# A minibinder against a transglycosylase SLT domain

A tryptophan set between two prolines marks the middle of this site, on a loop of a transglycosylase SLT domain-containing protein from Gammaproteobacteria. A 69-residue minibinder meets it and the surrounding surface with an N-terminal loop and two helices.

Target sequence: MSLVRMLTLMLLFISGPSAASDIPEMYLQVAEEQDVPAKLFYAIILNESRSTNKHINRVLPWPWTINHRGTPHFFHNRAAAYRFARQLVESGDYQFDVGLGQMNWRWHRHRFSDLGDALDPYMNLTASAAHLREQYERPECNSWDLAIGCYHRPAQKPLDKRIAANYRERVMKLWSNI

Starting binder: DDDPDEWDPDDPDAPSFAQWAIHIARSGLELAKAGEITPQSKRTYIAMAQLYAGDDPEVKAIIAELRAE

This is the structural model for those sequences.
């Protein structure tokens, strides 16, 4: 076997963890576009989805998830999620988390042209990554470790800091396993 | 039996990953046929369906149709 063939085979084996631990392409793309660490971003998305679905404990986030005031709802498709969210908005209730990034509608609706865009997997991920980047750029959140907590709880009161720290710990554990 | 808009993840009869992948791919295809999908969103629907059950023959067929739109 020639030296070139040996190097090619070694490169295939040396690059091996990309096949078993690869971040799905859609998260890589969005993370690159929004200038956030891809593994961290994926860990945040996994953390947002896993607390609501025992069957997704194999860590595949569902795009049409709405958490309404602590009650999770999983929809078969985008149109079904849209109808549910639209009824909430028409009743004046903006307190629900939408999609892969679990973007709270009351606080993040300005990132979307409408509810349909918030339920689009790409646009939802883009908004979530932009939010993480914005937290990182704040002086009080200016490390990726701190930005994790700020993503969940931007306020700096003692209770918020404890909630943010617990969230950060959960995400850091997921991040270490990617 | 209802065919509800939503499902219970704790139900032992909850959808398989293949059924989830079908729902994802079909949702993207409907938007594409309506002219209501961007190229970036189309790629995301395809990537998600492949992640859930890319080897499933029905999923592959829907993805092929979506790519053609």
């Amino acid at each position: 076997m020639s030296l070139v063939r040996m190097l090619t085979l070694m490169l295939l084996f040396i690059s091996g963890p990309s096949a078993a631990s690869d971040i799905p392409e859609m998260y890589l793309q969005v993370a690159e576009e929004q200038d956030v660490p891809a593994k961290l971003f994926y860990a945040i998305i996994l953390n947002e989805s896993r607390s609501t679905n025992k069957h997704i404990n194999r860590v595949l986030p569902w795009p049409w998830t709405i958490n309404h005031r602590g009650t999770p709802h999983f929809f078969h498709n985008r149109a079904a999620a849209y109808r549910f969210a639209r009824q909430l908005v028409e009743s004046g209730d903006y307190q629900f988390d939408v999609g892969l990034g679990q973007m709270n509608w009351r606080w993040h609706r300005h990132r979307f042209s409408d509810l349909g865009d918030a339920l689009d997997p790409y646009m939802n991920l883009t908004a979530s990554a932009a939010h993480l980047r914005e937290q990182y750029e704040r002086p009080e959140c200016n490390s990726w470790d701190l930005a994790i907590g700020c993503y969940h709880r931007p306020a700096q009161k003692p209770l918020d800091k404890r909630i943010a720290a617990n969230y950060r710990e959960r995400v850091m554990k997921l991040w270490s396993n990617i | 039996d209802d065919d509800p808009d939503e499902w219970d993840p704790d139900d032992p009869d909850a959808p398989s990953f293949a059924q989830w992948a079908i729902h994802i791919a079909r949702s993207g295809l409907e938007l594409a046929k309506a002219g209501e999908i961007t190229p970036q969103s189309k790629r995301t629907y395809i990537a998600m369906a492949q992640l859930y059950a890319g080897d499933d023959p029905e999923v592959k067929a829907i993805i092929a149709e979506l790519r053609a739109e």

The structures and binding outcomes here are all predictions, with no experimental measurements behind them. Each design in this ranked series is made from the best so far, called the parent, and compared with it.

## The binder's loop and the helical face beside it

Design 1 combines E6->W, T44->W and Y52->M, and ranks far lower than the start. In the parent, binder E6 hydrogen-bonds to target H73, binder T44 fits against target M26, P121 and Y122, and binder Y52 hydrogen-bonds to the target backbone at L60 and P61. The variant cannot be placed reliably on the target, so its contacts are unknown. Lost hydrogen bonds and crowding by the new tryptophans are both plausible causes.

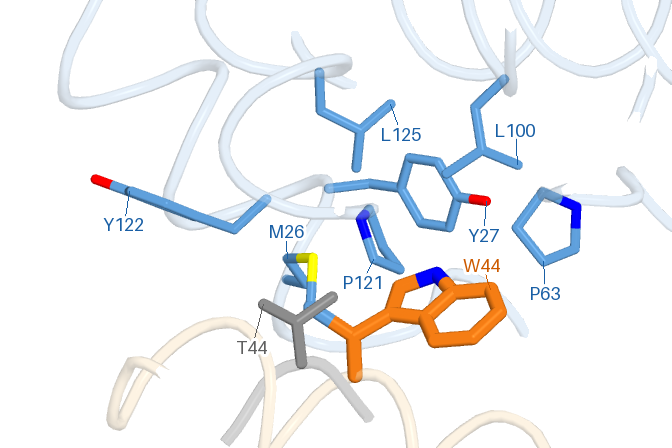
Binder T44->W, with the old side chain in gray, the new one in orange, and target residues including M26, P121 and Y122 in blue. Throughout, dashed lines are the polar contacts of just the one model drawn; the text goes by what most predictions agree on, which may be fewer bonds.

Design 2 makes D10->E, and predicted binding is essentially unchanged. In the binder's loop, D10 rests against target K54, whereas the longer glutamate only grazes target H55. The charge is preserved, and its exact placement seems to matter little.

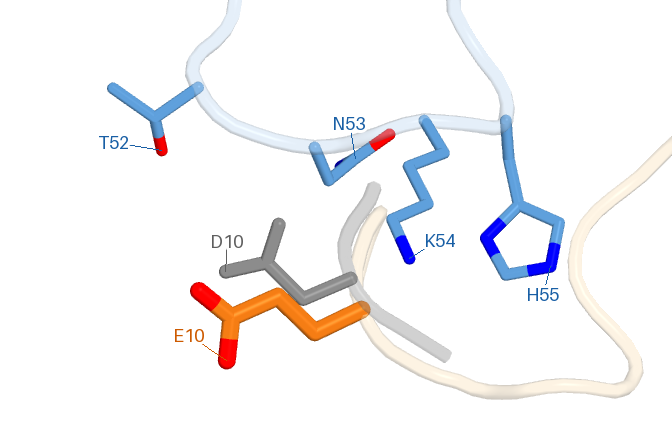
Binder D10->E beside target N53, K54 and H55.

With H23->T in the first helix, design 3 ranks about level with the parent. The histidine lies against target H76, while threonine contacts target W62 instead. Binder P4 also loses its backbone hydrogen bond to target H76, and binder I24 loses touch with target W64. The new contact may offset these losses.

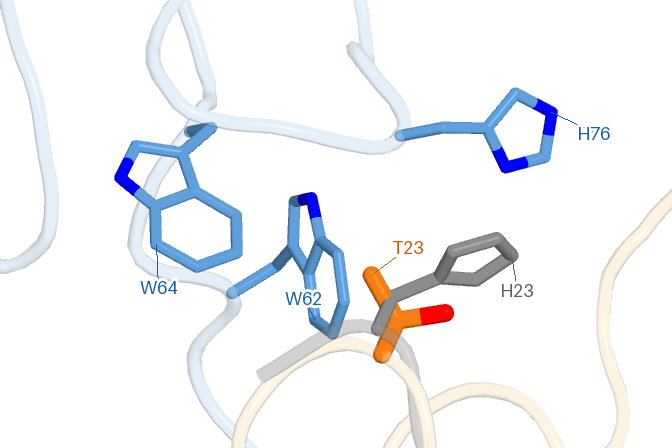
Binder H23->T with target W62, W64 and H76.

Design 4 carries W7->F, and predicted binding is stronger. Either ring at this loop position nestles among target W62, F74, F75 and H76, with a main-chain hydrogen bond to F74. Elsewhere, the bond from the binder's P4 backbone to target H76 disappears. The smaller ring may fit this aromatic cluster more comfortably, though the contacts alone do not explain the gain. This design becomes the parent.

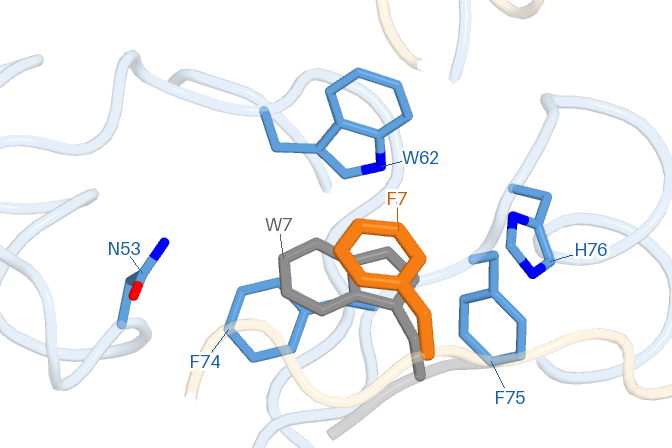
Binder W7->F among target W62, F74, F75 and H76.

## The helices and the surface around target P121

M48->E, in design 5, makes predicted binding much weaker. From the binder's second helix, methionine reaches into a nonpolar pocket formed by target M26, P63, L100 and P121. Glutamate keeps target L100 and hydrogen-bonds to target Y27, but leaves the rest of the pocket. That bond probably cannot repay the cost of stripping water from a carboxylate and giving up hydrophobic contact.

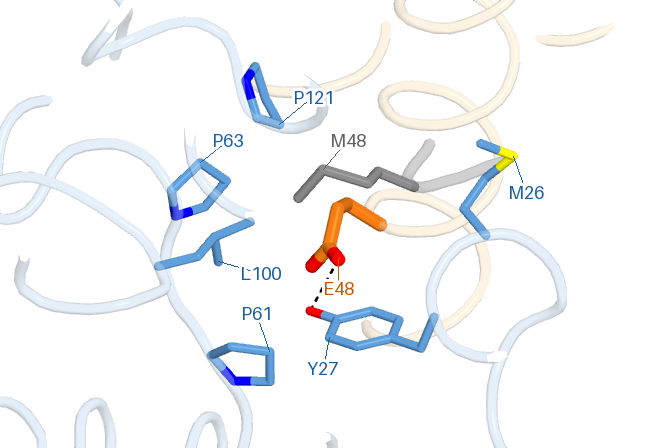
Binder M48->E with target M26, Y27, P63, L100 and P121.

Design 6 brings together D5->I, I24->A and M48->F, and ranks lower. Isoleucine gives up binder D5's salt bridge to target R83, and its main-chain hydrogen bond moves from target H76 to F74. Alanine at binder position 24 still reaches target W64 but no longer W62. Phenylalanine keeps target M26 and P63 and adds W62, while losing L100 and P121. Each mutation sacrifices something, so the drop cannot be assigned to one.

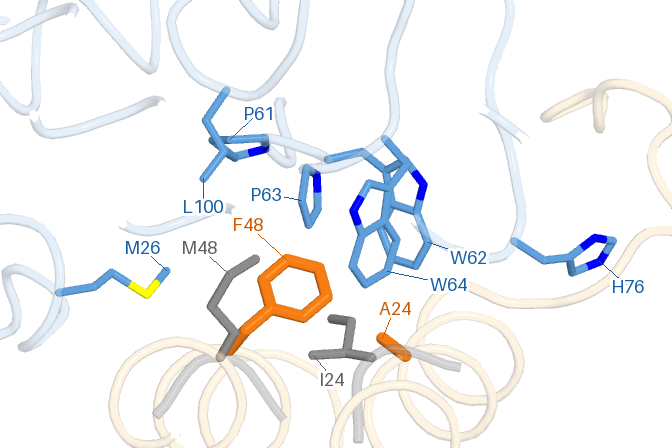
Binder M48->F and I24->A with target M26, W62, P63, W64 and L100.

For design 7, with W20->Y, S41->T and M48->N, predicted binding is far weaker. In the parent, binder W20 leans on target V59 and W62, binder S41 hydrogen-bonds to target D120, and binder M48 fills its pocket. No dependable arrangement of the new complex emerges. A polar amide in the nonpolar pocket is a reasonable suspect, given design 5, but the other mutations may contribute.

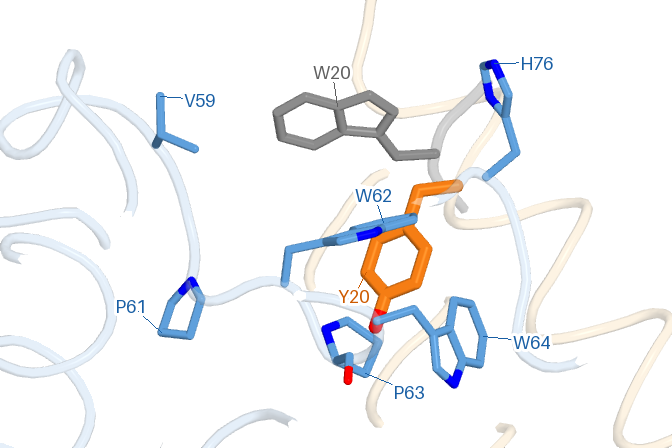
Binder W20->Y, with the variant overlaid on the parent's pose, near target V59, W62 and W64.

Design 8 introduces Q40->Y and ranks lower than the parent. Both side chains, near the beginning of the second helix, lie against target Y122. The rigid aromatic ring finds no additional partner, and the contacts leave the decline unexplained.

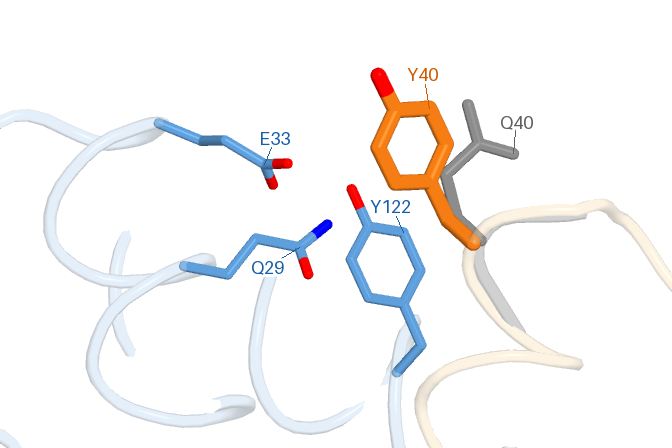
Binder Q40->Y near target Q29, E33 and Y122.

## Target H76, R78 and the neighboring loop

Design 9 combines P4->A, F17->G and H23->N, and ranks higher. Binder position 4 only brushes target H76 before and after, and glycine drops binder F17's faint contact with target R58. Asparagine stays against target H76, as histidine does, and adds a hydrogen bond to its backbone. Further hydrogen bonds form between the binder's E6 backbone and target H76, and between binder S27 and the target's R78 backbone.

In exchange, binder D10 and T44 lose contact with target K54 and M26, respectively, and binder Y52 loses its bond to the target's L60 backbone. An amide suits exposed backbone groups, so the new network is a plausible source of the gain, although no mutation is isolated here. All three join F7 in the new parent.

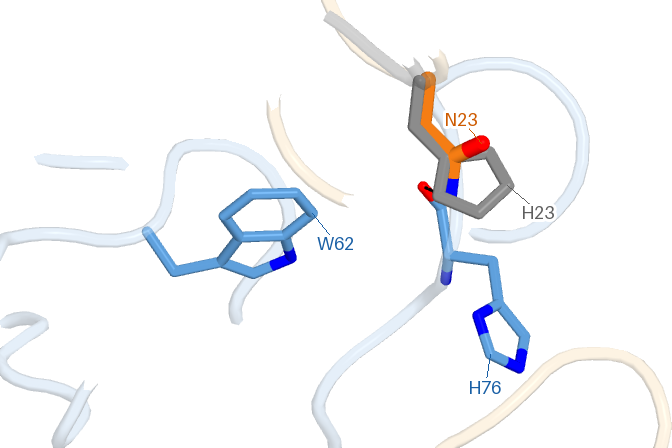
Binder H23->N beside target W62 and H76.

P12->I, L31->F and Y52->F leave design 10 at about the parent's rank. Binder position 12 has no lasting contact either way, and both side chains at position 31 lie along target R78. Without its hydroxyl, binder residue 52 loses the bond to the target's P61 backbone; it also leaves target W62 but keeps L60. Gains elsewhere, including a hydrogen bond from binder Y45 to target R78, may compensate.

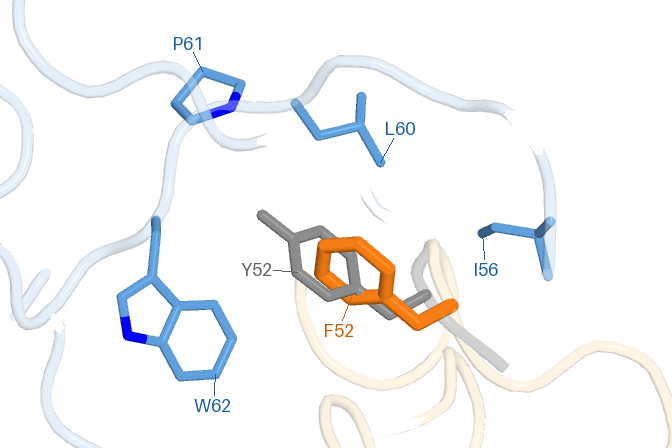
Binder Y52->F with target I56, L60, P61 and W62.

## The second helix and the N-terminal loop

Design 11 makes A47->R, with no appreciable change in predicted binding. Alanine scarcely reaches target M26, while arginine forms a salt bridge with target E25 and a hydrogen bond with Q29. Such bonds at the rim compete with water and restrain a flexible side chain, which may cancel their benefit.

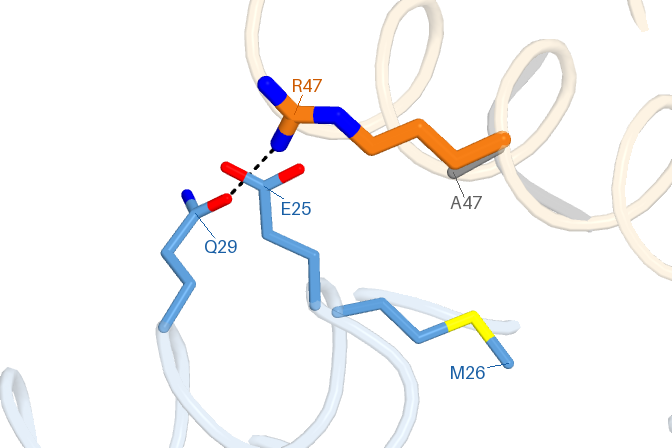
Binder A47->R beside target E25, M26 and Q29.

Design 12, carrying F7->L, T44->Y and A47->V, ranks far lower. Leucine retains the partners of binder F7, and valine makes no persistent contact. Tyrosine at binder position 44 keeps target P121 but trades Y122 for M26 and P63, which line the methionine's pocket. On the first helix, binder N23 and S27 lose their hydrogen bonds to the target backbone. The bulky tyrosine may shift the helices, consistent with design 1's tryptophan at the same position, but neither mutation is tested alone.

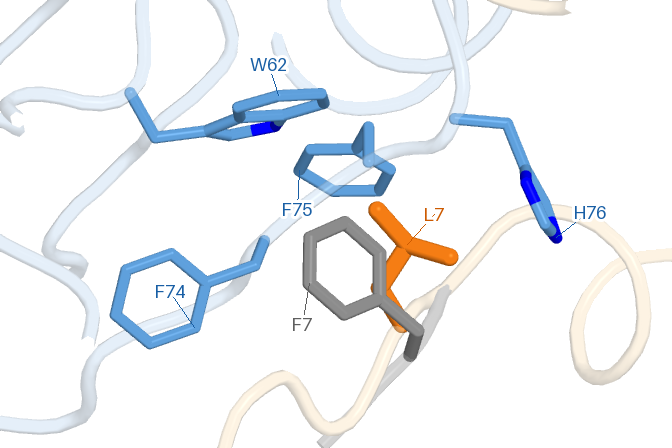
Binder F7->L among target W62, F74, F75 and H76.

Predicted binding holds steady with D5->E in design 13. Glutamate preserves the salt bridge to target R83, the contact with A80 and the main-chain bond to H76. Another backbone bond to target H76 passes from binder E6 to A4. The loop appears to accommodate either acid.

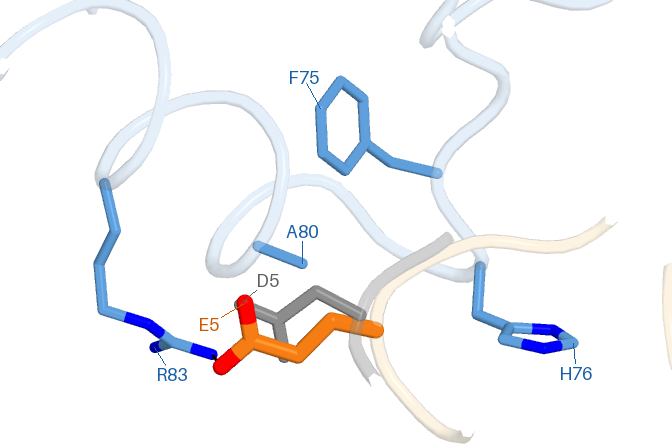
Binder D5->E with target H76, A80 and R83.

Design 14 reverses a charge through R43->E and ranks about the same. Arginine merely skims target Q29, and glutamate has no regular partner, so this position probably lies too far out for its charge to count.

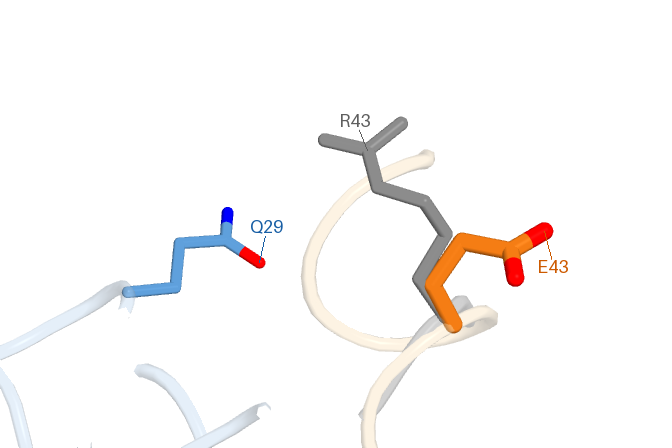
Binder R43->E near target Q29.

In design 15, M48->S gives much weaker predicted binding. The short, polar serine touches target M26 but falls short of P63, L100 and P121. The hydrogen bonds that binder E6 and S27 gain in design 9 also vanish. Since serine is neutral, the result suggests that this pocket needs nonpolar filling, beyond simply the absence of charge.

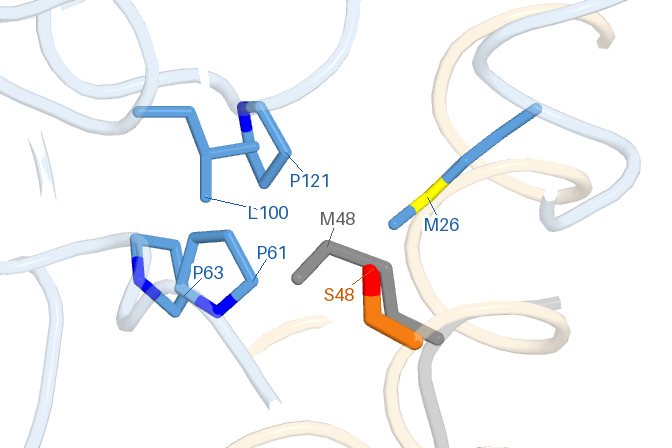
Binder M48->S with target M26, P63, L100 and P121.

## The first helix over target W62 and H76

Design 16 carries W20->R, and its predicted binding is stronger. In the parent, the tryptophan contacts only target W62. Arginine keeps that contact, extends to target N53 and hydrogen-bonds to target S51. Its long chain can lie against an aromatic ring while its charged tip reaches polar groups, which likely suits this mixed surface. The mutation is carried forward.

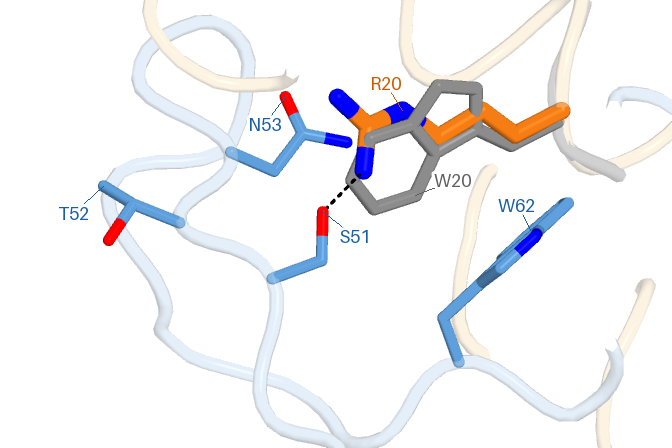
Binder W20->R with target S51, N53 and W62.

N23->D leaves design 17 ranking roughly even with this parent. Asparagine's bond to the target's H76 backbone is lost, and aspartate makes only glancing contact with target W64, H76 and N77. The unchanged rank cautions against crediting that bond alone for design 9. The parent keeps N23.

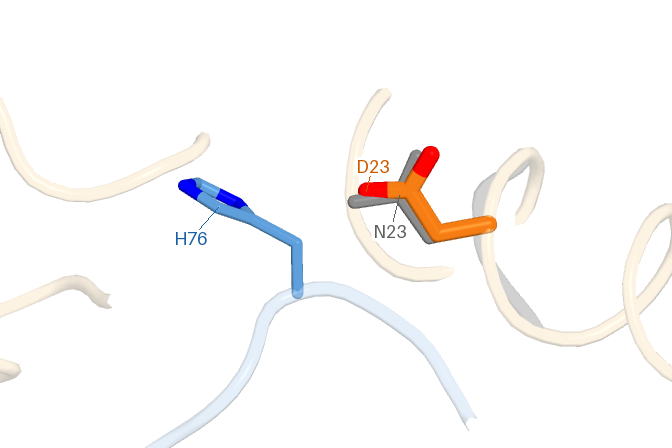
Binder N23->D beside target H76.

## The interface as a whole

The best overall is design 16, which ranks far higher than the start and carries P4->A, W7->F, F17->G, W20->R and H23->N.

Final binder: DDDADEFDPDDPDAPSGAQRAINIARSGLELAKAGEITPQSKRTYIAMAQLYAGDDPEVKAIIAELRAE

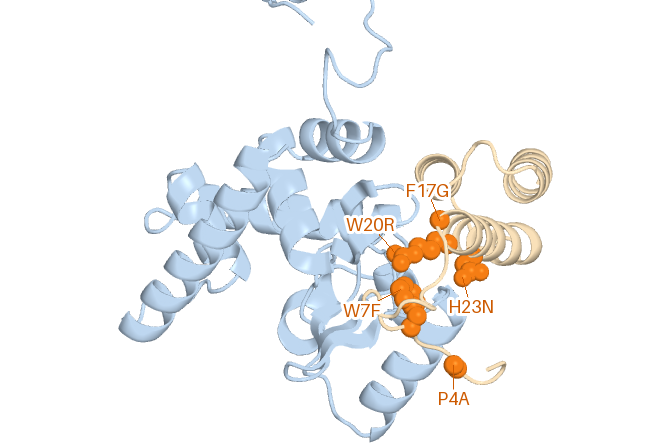
The whole final complex, with the target in pale blue, the binder in pale orange and the side chains that differ from the start as orange spheres.

In the binder's loop, the predictions favor phenylalanine over tryptophan at position 7, main-chain pairing with target F74 and H76, and either acid at position 5 facing target R83. On the first helix, they favor arginine at 20, spanning target W62 and S51. Binder N23 is favored as part of a set with A4 and G17, though aspartate does about as well. Binder I24, Y45 and Y52 cover the target's tryptophan-bearing loop, but their individual contributions remain untested.

On the second helix, the clearest predicted preference is a flexible, nonpolar methionine at 48, against target M26, P63 and P121. The predictions argue against an acidic or small polar residue there, against tyrosine at binder position 40 and, less certainly, against a large aromatic at 44. Changing charge at the rim, at binder positions 43 and 47, brings no predicted benefit.